# Fitting a nanobody to the strand edge of a Rieske domain protein

The site on this target, a Rieske domain-containing protein from Bacteroidota, posed a mixed chemical problem. Its strands exposed backbone groups and hydrophobic side chains among glutamates, lysine and arginines. A binder had to cover the nonpolar surface without leaving nearby charges stripped of water and unpaired.

Target sequence: MEWIKIFESSSRAEEVLKENHPRLLMVREKRICIVKREGKIYAVQNSCTHSAGSLHLGTINFKGELVCPQHQYQFNLKTGRENSQRSADLECYPIRESDDGVFIGI

Starting nanobody (VHH): QVQLAESGGGLVQPGGSLRLSCSASGGIESFFSTGWYRQAPGKQRELVASIYNSPSGTTNYADSVKGRFTISRDNVEKRVYLEMNNLKPEDTAVYYCNAWRDLEQYWGQGTQVTVSS

Here is the predicted structure of the unmutated complex.
Amino acid sequence: MEWIKIFESSSRAEEVLKENHPRLLMVREKRICIVKREGKIYAVQNSCTHSAGSLHLGTINFKGELVCPQHQYQFNLKTGRENSQRSADLECYPIRESDDGVFIGI
Amino acid sequence: QVQLAESGGGLVQPGGSLRLSCSASGGIESFFSTGWYRQAPGKQRELVASIYNSPSGTTNYADSVKGRFTISRDNVEKRVYLEMNNLKPEDTAVYYCNAWRDLEQYWGQGTQVTVSS
Repeated sequence: MEWIKIFESSSRAEEVLKENHPRLLMVREKRICIVKREGKIYAVQNSCTHSAGSLHLGTINFKGELVCPQHQYQFNLKTGRENSQRSADLECYPIRESDDGVFIGI
Repeated sequence: QVQLAESGGGLVQPGGSLRLSCSASGGIESFFSTGWYRQAPGKQRELVASIYNSPSGTTNYADSVKGRFTISRDNVEKRVYLEMNNLKPEDTAVYYCNAWRDLEQYWGQGTQVTVSS
């Protein structure tokens, strides 16, 4: 697993990432969905495991689940698990925040 | 405002070598990814090589340039380089520096590379 710096600092990440607003990150030909929620940054695969829909185009519901825009499948940001286990878990990528930056583990 | 600047393009004969350089206002080291794209007349812009901000300096290359081109990052000189060896006429294109920071993509204005007898 390799750590790649994606923001220069936690402060910079706070300026760029809006609460509960999924964003697309492209690293090493991987499409990754990034979400900031309640002071934490989560990273999961961007492809919905049901329909291959793009999760960064979805929403975060009031429970904090990532909702696919195509068929409204709901995924836990911490585990990648789909709420009813109707489809495979999302791959999750670890995030490390420090004074020296924000890093994603690939 | 971020500005990327390329240099090192030119005319060379087949089999020759060139070294492209890219720098950024505010420093290239602040970008998590830097790379090179190229666009030949009548073709779409294509990835040539990229390098990521990581301890190992992870790199990625298009198949067409593997073994001939080397991307590198110099944090002291604050530049990203593309060493191009064994150049072929097919490598003729405008080469653009590309960089990613804060989930945003930035481009240079391009430098012409022409490989011709």

Residues are numbered sequentially along each chain, without an antibody numbering scheme. In the starting model, the binder's CDR1 rested on the target around Ile6, CDR2 lay along the strand from Glu2 to Lys5, and CDR3 reached Phe7, Arg12, Val16, Arg23 and Leu25. All structures and binding effects described here were predicted by computation, not measured. Each mutant was made from the running best and compared with it, and every mutation refers to the binder.

## 1. F32K/S56D

Phe32 in CDR1 lay against the target's Lys5, Ile6 and Leu25, and Ser56 in CDR2 hydrogen-bonded to its Glu2. Upon F32K/S56D, the complex was predicted to form less readily, and the starting design stayed. The mutant could not be placed reliably on the target. A lysine on hydrophobic surface and an aspartate beside a glutamate were both plausible liabilities, but their effects could not be separated.

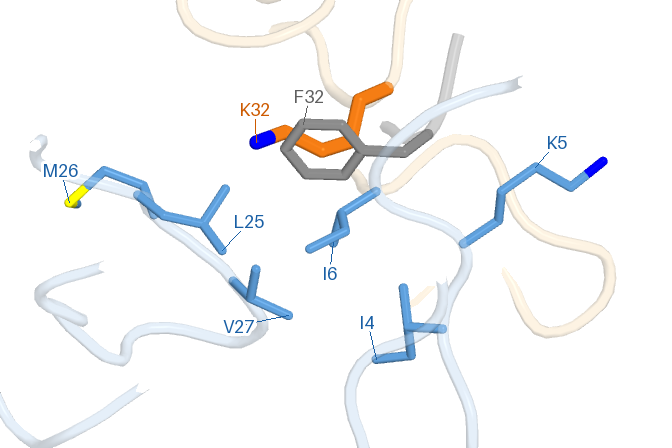
F32K near the target's Lys5, Ile6 and Leu25, with the old side chain gray, the new one orange and target residues blue. Dashes in these pictures mark polar contacts in a single prediction; the text counts only contacts that most of the models share.

## 2. G57E

Gly57 in CDR2 had no lasting contact with the target. The G57E variant was predicted to bind about as well and was not kept. The glutamate found no partner either, so its charge probably stayed in solvent.

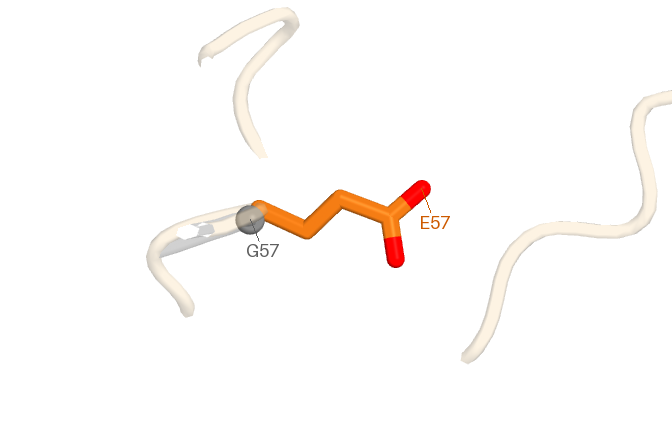
G57E, with no target residue close enough to draw.

## 3. D102M

Asp102 in CDR3 formed a salt bridge with the target's Arg12 and touched Phe7 and Val16. With D102M, predicted affinity was neither raised nor lowered, and Asp102 was retained.

The binder shifted. Met102 met the target's Leu25 and made a backbone-to-backbone hydrogen bond with Met26, while the binder's Tyr52 and Ser54 reached the target's Glu29. Phe32 lost the target's Lys5 and Ile6, and Tyr52 lost Ile4. The gains and losses apparently balanced.

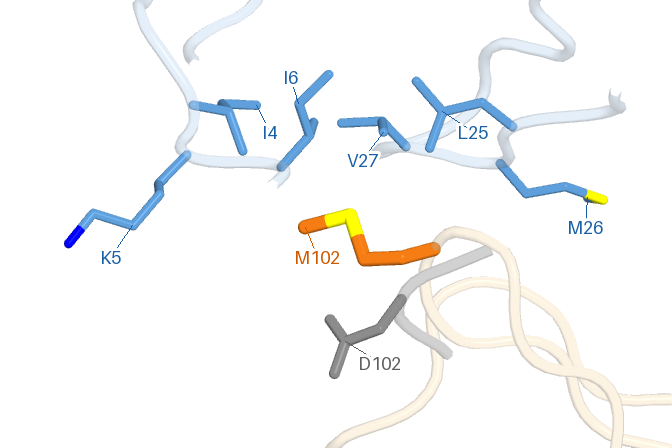
D102M near the target's Leu25 and Met26, with the old binder laid onto the new pose.

## 4. T58S

Thr58 in CDR2 hydrogen-bonded to the target's Glu2 and pressed against both Glu2 and Arg28. Upon T58S, the modelled complex formed more readily, and this mutant became the running best. Ser58 hydrogen-bonded to Glu2 and also to Arg28. Removing the methyl group may have let the hydroxyl settle more comfortably among these charged side chains.

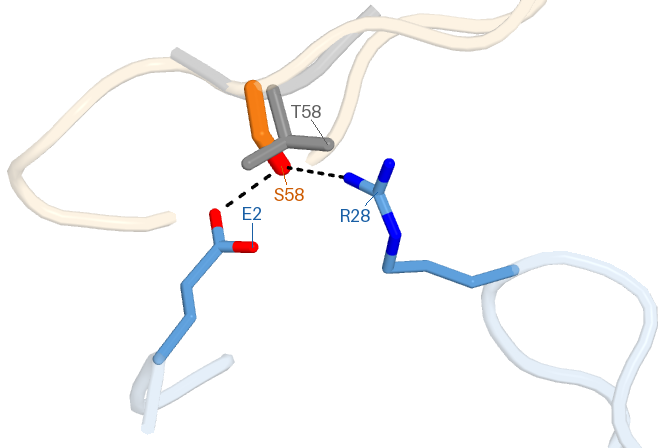
T58S beside the target's Glu2 and Arg28.

## 5. F32A

In the running best, Phe32 leaned on the target's Ile6 and Leu25. The F32A variant was predicted to bind far better and was carried forward. Ala32 kept only the contact with Ile6. Since the gain came with less contact, the rigid ring had probably been an awkward fit, perhaps hindering the neighboring loops from seating on the strand.

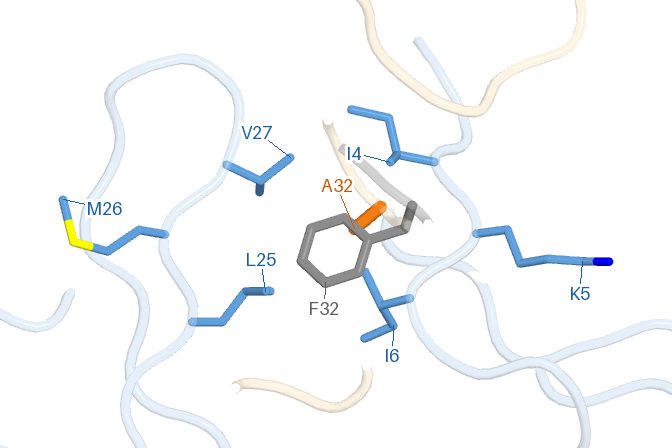
F32A facing the target's Ile6 and Leu25.

## 6. E29D/Q105E

The binder's Glu29 in CDR1 only grazed the target's Glu8, and Gln105 in CDR3 had no persistent partner. Relative to the running best, E29D/Q105E raised the predicted affinity, and both mutations were kept. Asp29 brushed the target's Lys5, while Glu105 remained unengaged. These contacts did not explain the gain, and neither mutation could be credited alone.

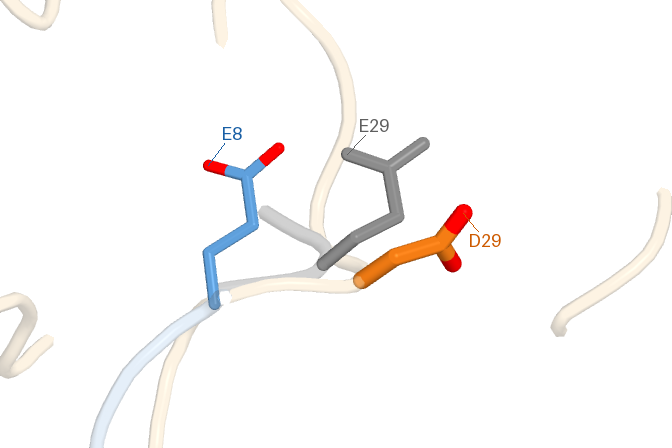
E29D near the target's Glu8.

## 7. A32V

Ala32 rested on the target's Ile6. Upon A32V, the complex was predicted to form less readily, so alanine stayed. Val32 touched Ile6 and Val27, and the binder's Tyr52 also reached Val27, but Asp102 lost the target's Phe7. Valine branches right beside the backbone, and that inflexible bulk may have disturbed the fit elsewhere.

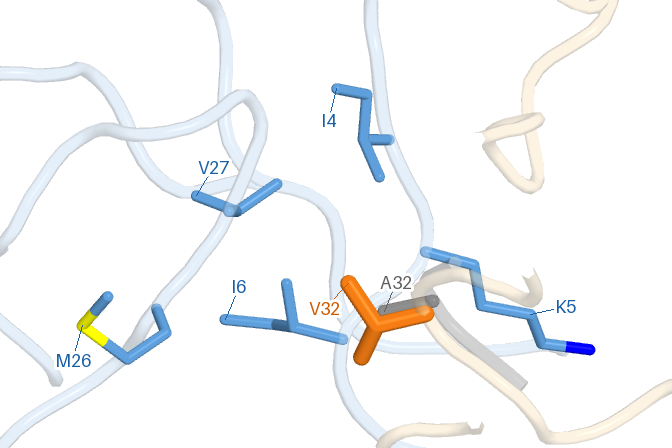
A32V beside the target's Ile6 and Val27.

## 8. S30N/A32M

Ser30 in CDR1 lay against the target's Glu8, and Ala32 against Ile6. The S30N/A32M variant bound about as well in the prediction and was set aside.

Asn30 hydrogen-bonded to Glu8, and Met32 spread over the target's Ile4, Lys5, Ile6, Leu25 and Val27. Elsewhere, the binder's Arg101 paired with Glu8, Tyr52 reached Val27 and Ser58 bonded to Arg28, while Ser58 lost a backbone hydrogen bond to Glu2 and Leu103 lost Val16. Flexible, unbranched methionine may have fitted where valine and phenylalanine struggled, though Asn30 could have masked a cost.

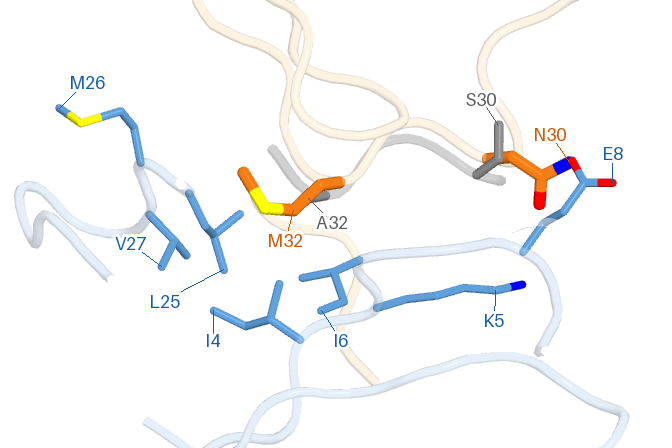
A32M and S30N with the target's Ile4, Lys5, Ile6, Glu8, Leu25 and Val27.

## 9. D29S/S30N

Asp29 skimmed the target's Lys5, and Ser30 touched Glu8. D29S/S30N left the predicted affinity essentially unchanged and was not adopted. Ser29 stayed in marginal contact with Lys5, and Asn30 again hydrogen-bonded to Glu8. At this edge of the interface, such a bond may have been worth little more than the bonds to water it replaced.

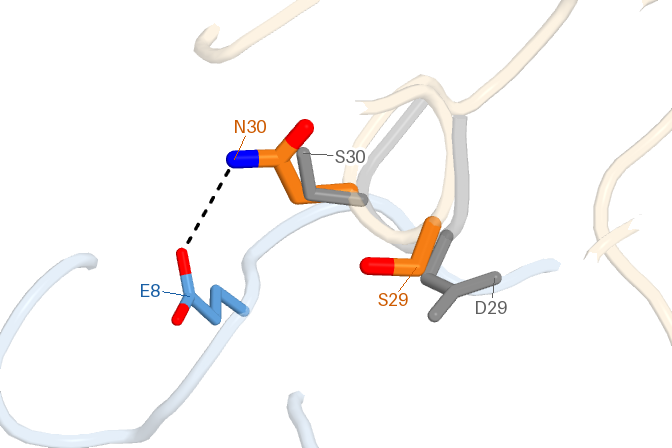
S30N and D29S near the target's Glu8.

## 10. S30N/E104V

Ser30 sat against the target's Glu8, while Glu104 in CDR3 had no stable contact in this running best. Upon S30N/E104V, the modelled complex formed as readily, and neither mutation was kept. Asn30 hydrogen-bonded to both Lys5 and Glu8, the binder's Arg101 formed a salt bridge with Glu8, and Val104 found no partner. Additional polar contacts here again seemed to bring little.

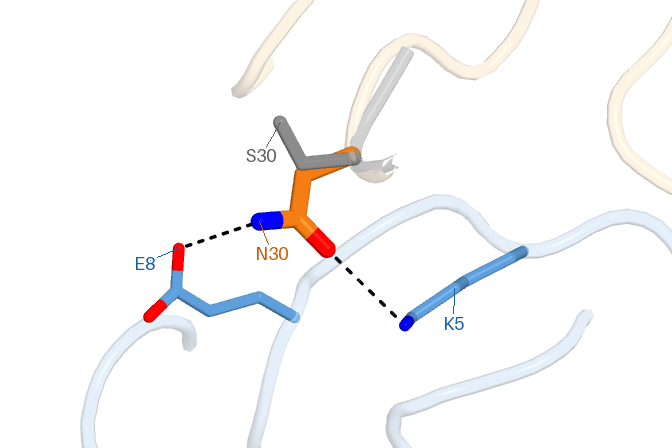
S30N beside the target's Lys5 and Glu8.

## 11. E104V

Glu104, which had paired with the target's Arg23 in the starting model but no longer did so steadily, was next changed alone. The E104V variant was predicted to bind about as well, and the running best stood. Val104 stayed clear of the target. This suggested that the preceding mutant had not hidden a gain from Asn30 behind a loss from Val104.

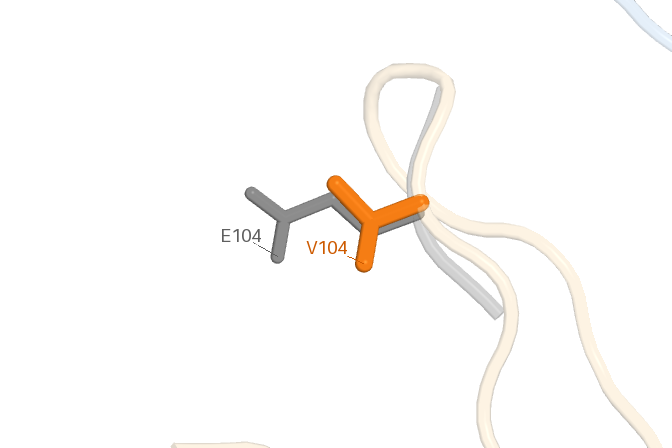
E104V, with no target residue within drawing range.

## 12. S54D/S56A

Ser54 and Ser56 in CDR2 both hydrogen-bonded to the target's Glu2, and Ser54 also touched Ile4. With S54D/S56A, predicted affinity fell sharply, and both serines were retained. No dependable bound arrangement emerged. The mutations removed hydroxyl donors from the Glu2 carboxylate and put a like charge next to it, a likely cause of the loss, although the share of each was unknown.

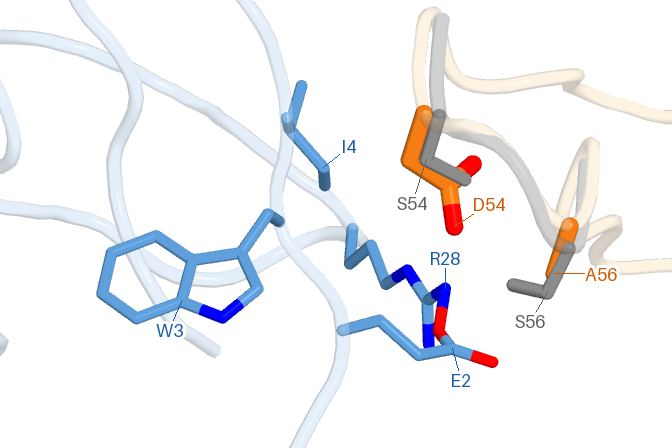
S54D and S56A with the target's Glu2, Trp3, Ile4 and Arg28.

## 13. S30G/F31Y

Ser30 contacted the target's Glu8, and its CDR1 neighbor Phe31 just brushed Lys5. Upon S30G/F31Y, the complex was predicted to form more readily, and the pair entered the running best.

Gly30 hardly reached Glu8, Tyr31 remained marginal at Lys5, and the binder's Arg101 gained a salt bridge with Glu8. That bridge had appeared before without a benefit, so it was a doubtful explanation. Glycine may instead have allowed the loop a more favorable shape.

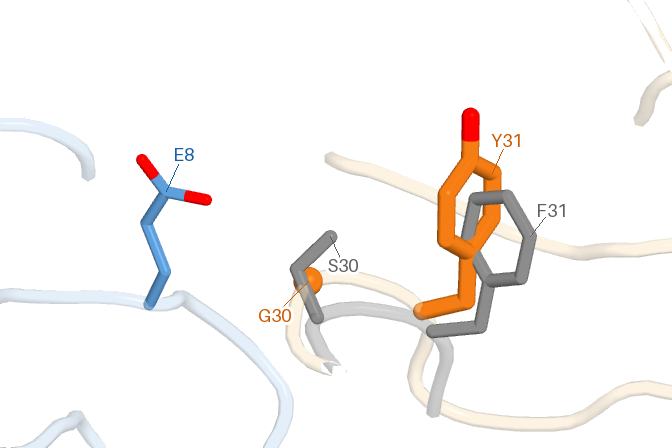
S30G and F31Y near the target's Glu8.

## 14. Y31F

Tyr31 made only glancing contact with the target's Lys5. The Y31F variant was expected to bind about as well, and tyrosine stayed. Phe31 touched Lys5 just as lightly. The hydroxyl therefore seemed dispensable, which pointed to Gly30 as the main source of the preceding gain.

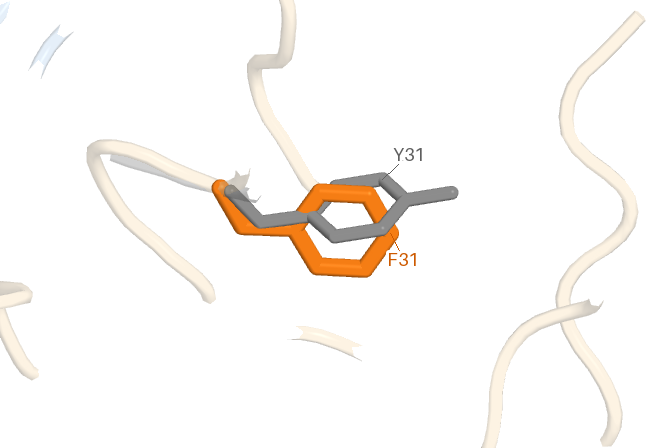
Y31F, with no target residue near enough to show.

## 15. P55T

Pro55 in CDR2 lay at the fringe of the target's Trp3. P55T neither raised nor lowered the predicted affinity and was not carried forward. Thr55 was similarly peripheral to Trp3, and the loop apparently did not need proline's rigidity to present the flanking serines.

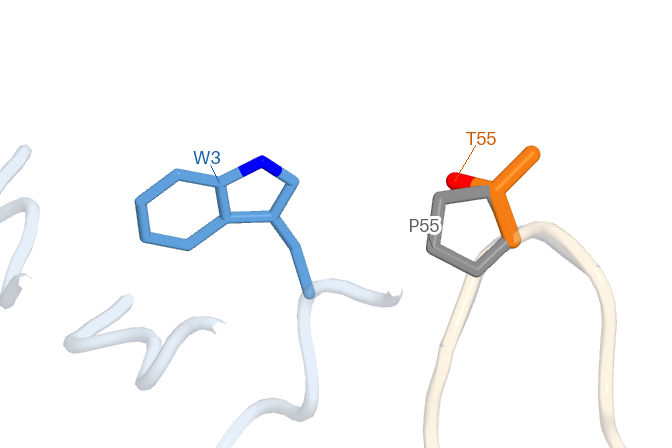
P55T near the target's Trp3.

## 16. S58V/R101L

Ser58 held the target's Glu2 through side-chain and backbone hydrogen bonds, and Arg101 in CDR3 paired with Glu8. Upon S58V/R101L, the modelled complex formed less readily, and the running best was unchanged.

Val58 touched Glu2 without hydrogen bonding, and Leu101 had no regular contact. The binder's Tyr52 gained the target's Val27, while Leu103 lost Val16. A branched, nonpolar side chain against a carboxylate was a plausible cost, consistent with serine's advantage over threonine, but the lost salt bridge could also have contributed.

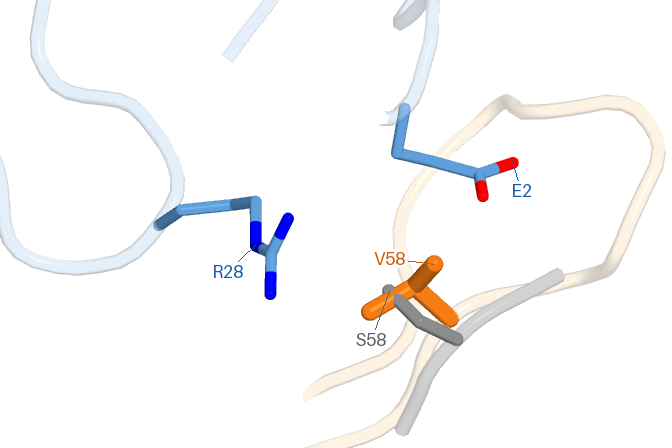
S58V beside the target's Glu2 and Arg28.

## 17. Y31F/A32V

Tyr31 grazed the target's Lys5, and Ala32 sat on Ile6. The Y31F/A32V variant was predicted to bind worse and was dropped. Phe31 stayed marginal, Val32 and Tyr52 again reached the target's Val27, and the binder's Glu104 lost the salt bridge with Arg23 that it had in this running best. Because Y31F alone had been neutral, valine was the likely cause, once more accompanied by a lost CDR3 contact.

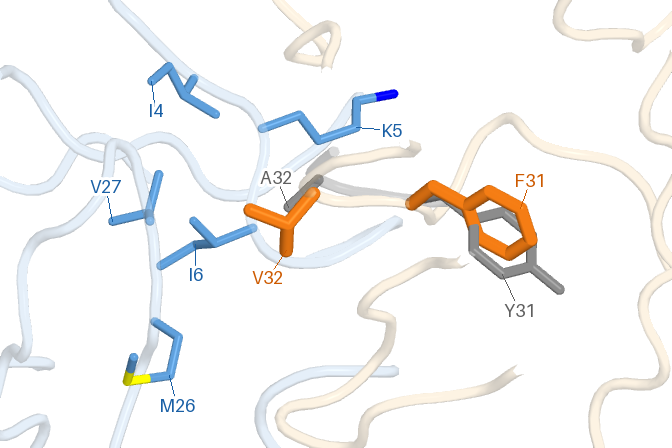
A32V and Y31F with the target's Lys5, Ile6 and Val27.

## 18. R101K

Arg101 formed a salt bridge with the target's Glu8. R101K left the computed affinity about level with the running best, and arginine was retained. Lys101 scarcely reached Glu8, so the bridge itself appeared to matter little. This made Val58 the stronger suspect in S58V/R101L, although lysine, unlike leucine, preserved the positive charge.

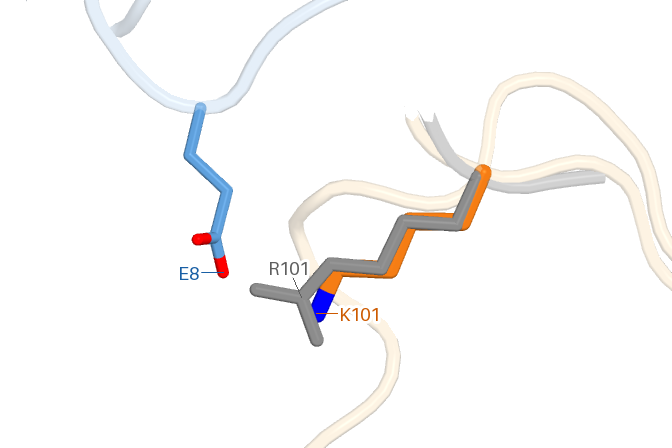
R101K near the target's Glu8.

## What this target wants from a binder

The best design overall came from mutant 13 and carried E29D/S30G/F31Y/F32A/T58S/Q105E. It was predicted to bind far better than the starting nanobody, with a confidently modelled interface.

Final sequence: QVQLAESGGGLVQPGGSLRLSCSASGGIDGYASTGWYRQAPGKQRELVASIYNSPSGSTNYADSVKGRFTISRDNVEKRVYLEMNNLKPEDTAVYYCNAWRDLEEYWGQGTQVTVSS

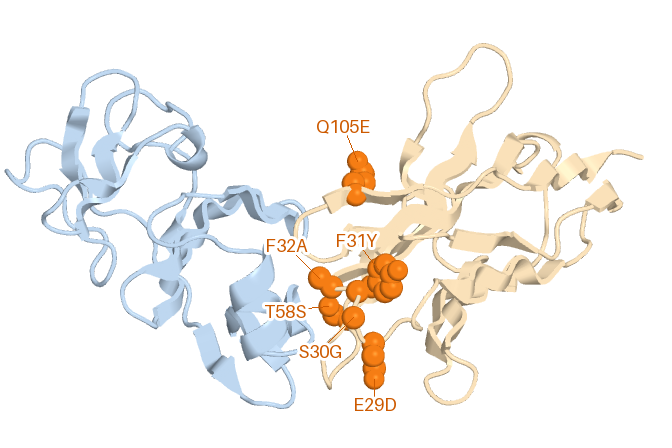
The whole final complex, with the target pale blue, the binder pale orange and side chains that differ from the start as orange spheres.

The predictions favored small hydroxyl side chains around the target's Glu2, supplied by the binder's Ser54, Ser56 and Ser58. Nearby, Asn53 bonded backbone to backbone with the target's Lys5, Tyr52 covered Ile4 and Arg28, and framework Asn60 hydrogen-bonded to the target's Glu29. In CDR1, the predictions favored alanine at position 32, against the target's Ile6, and probably glycine at position 30.

CDR3 supplied hydrophobic cover, with Trp100 on the target's Met26 and Leu103 on Phe7, Val16, Arg23 and Leu25, though neither was varied. The binder's Arg101, Asp102 and Glu104 paired with the target's Glu8, Arg12 and Arg23 respectively, yet each could be replaced at some stage without a clear predicted cost. Positions 31, 55 and 57 also tolerated the changes tried.

The predictions disfavored phenylalanine or valine at position 32 and, on the evidence of double mutants, acidic or nonpolar replacements for the serines around Glu2. Extra hydrogen bonds to Glu8 brought no evident gain. Overall, they favored a compact fit along the strand, with well-placed hydroxyls, over larger side chains that simply touched more of the target.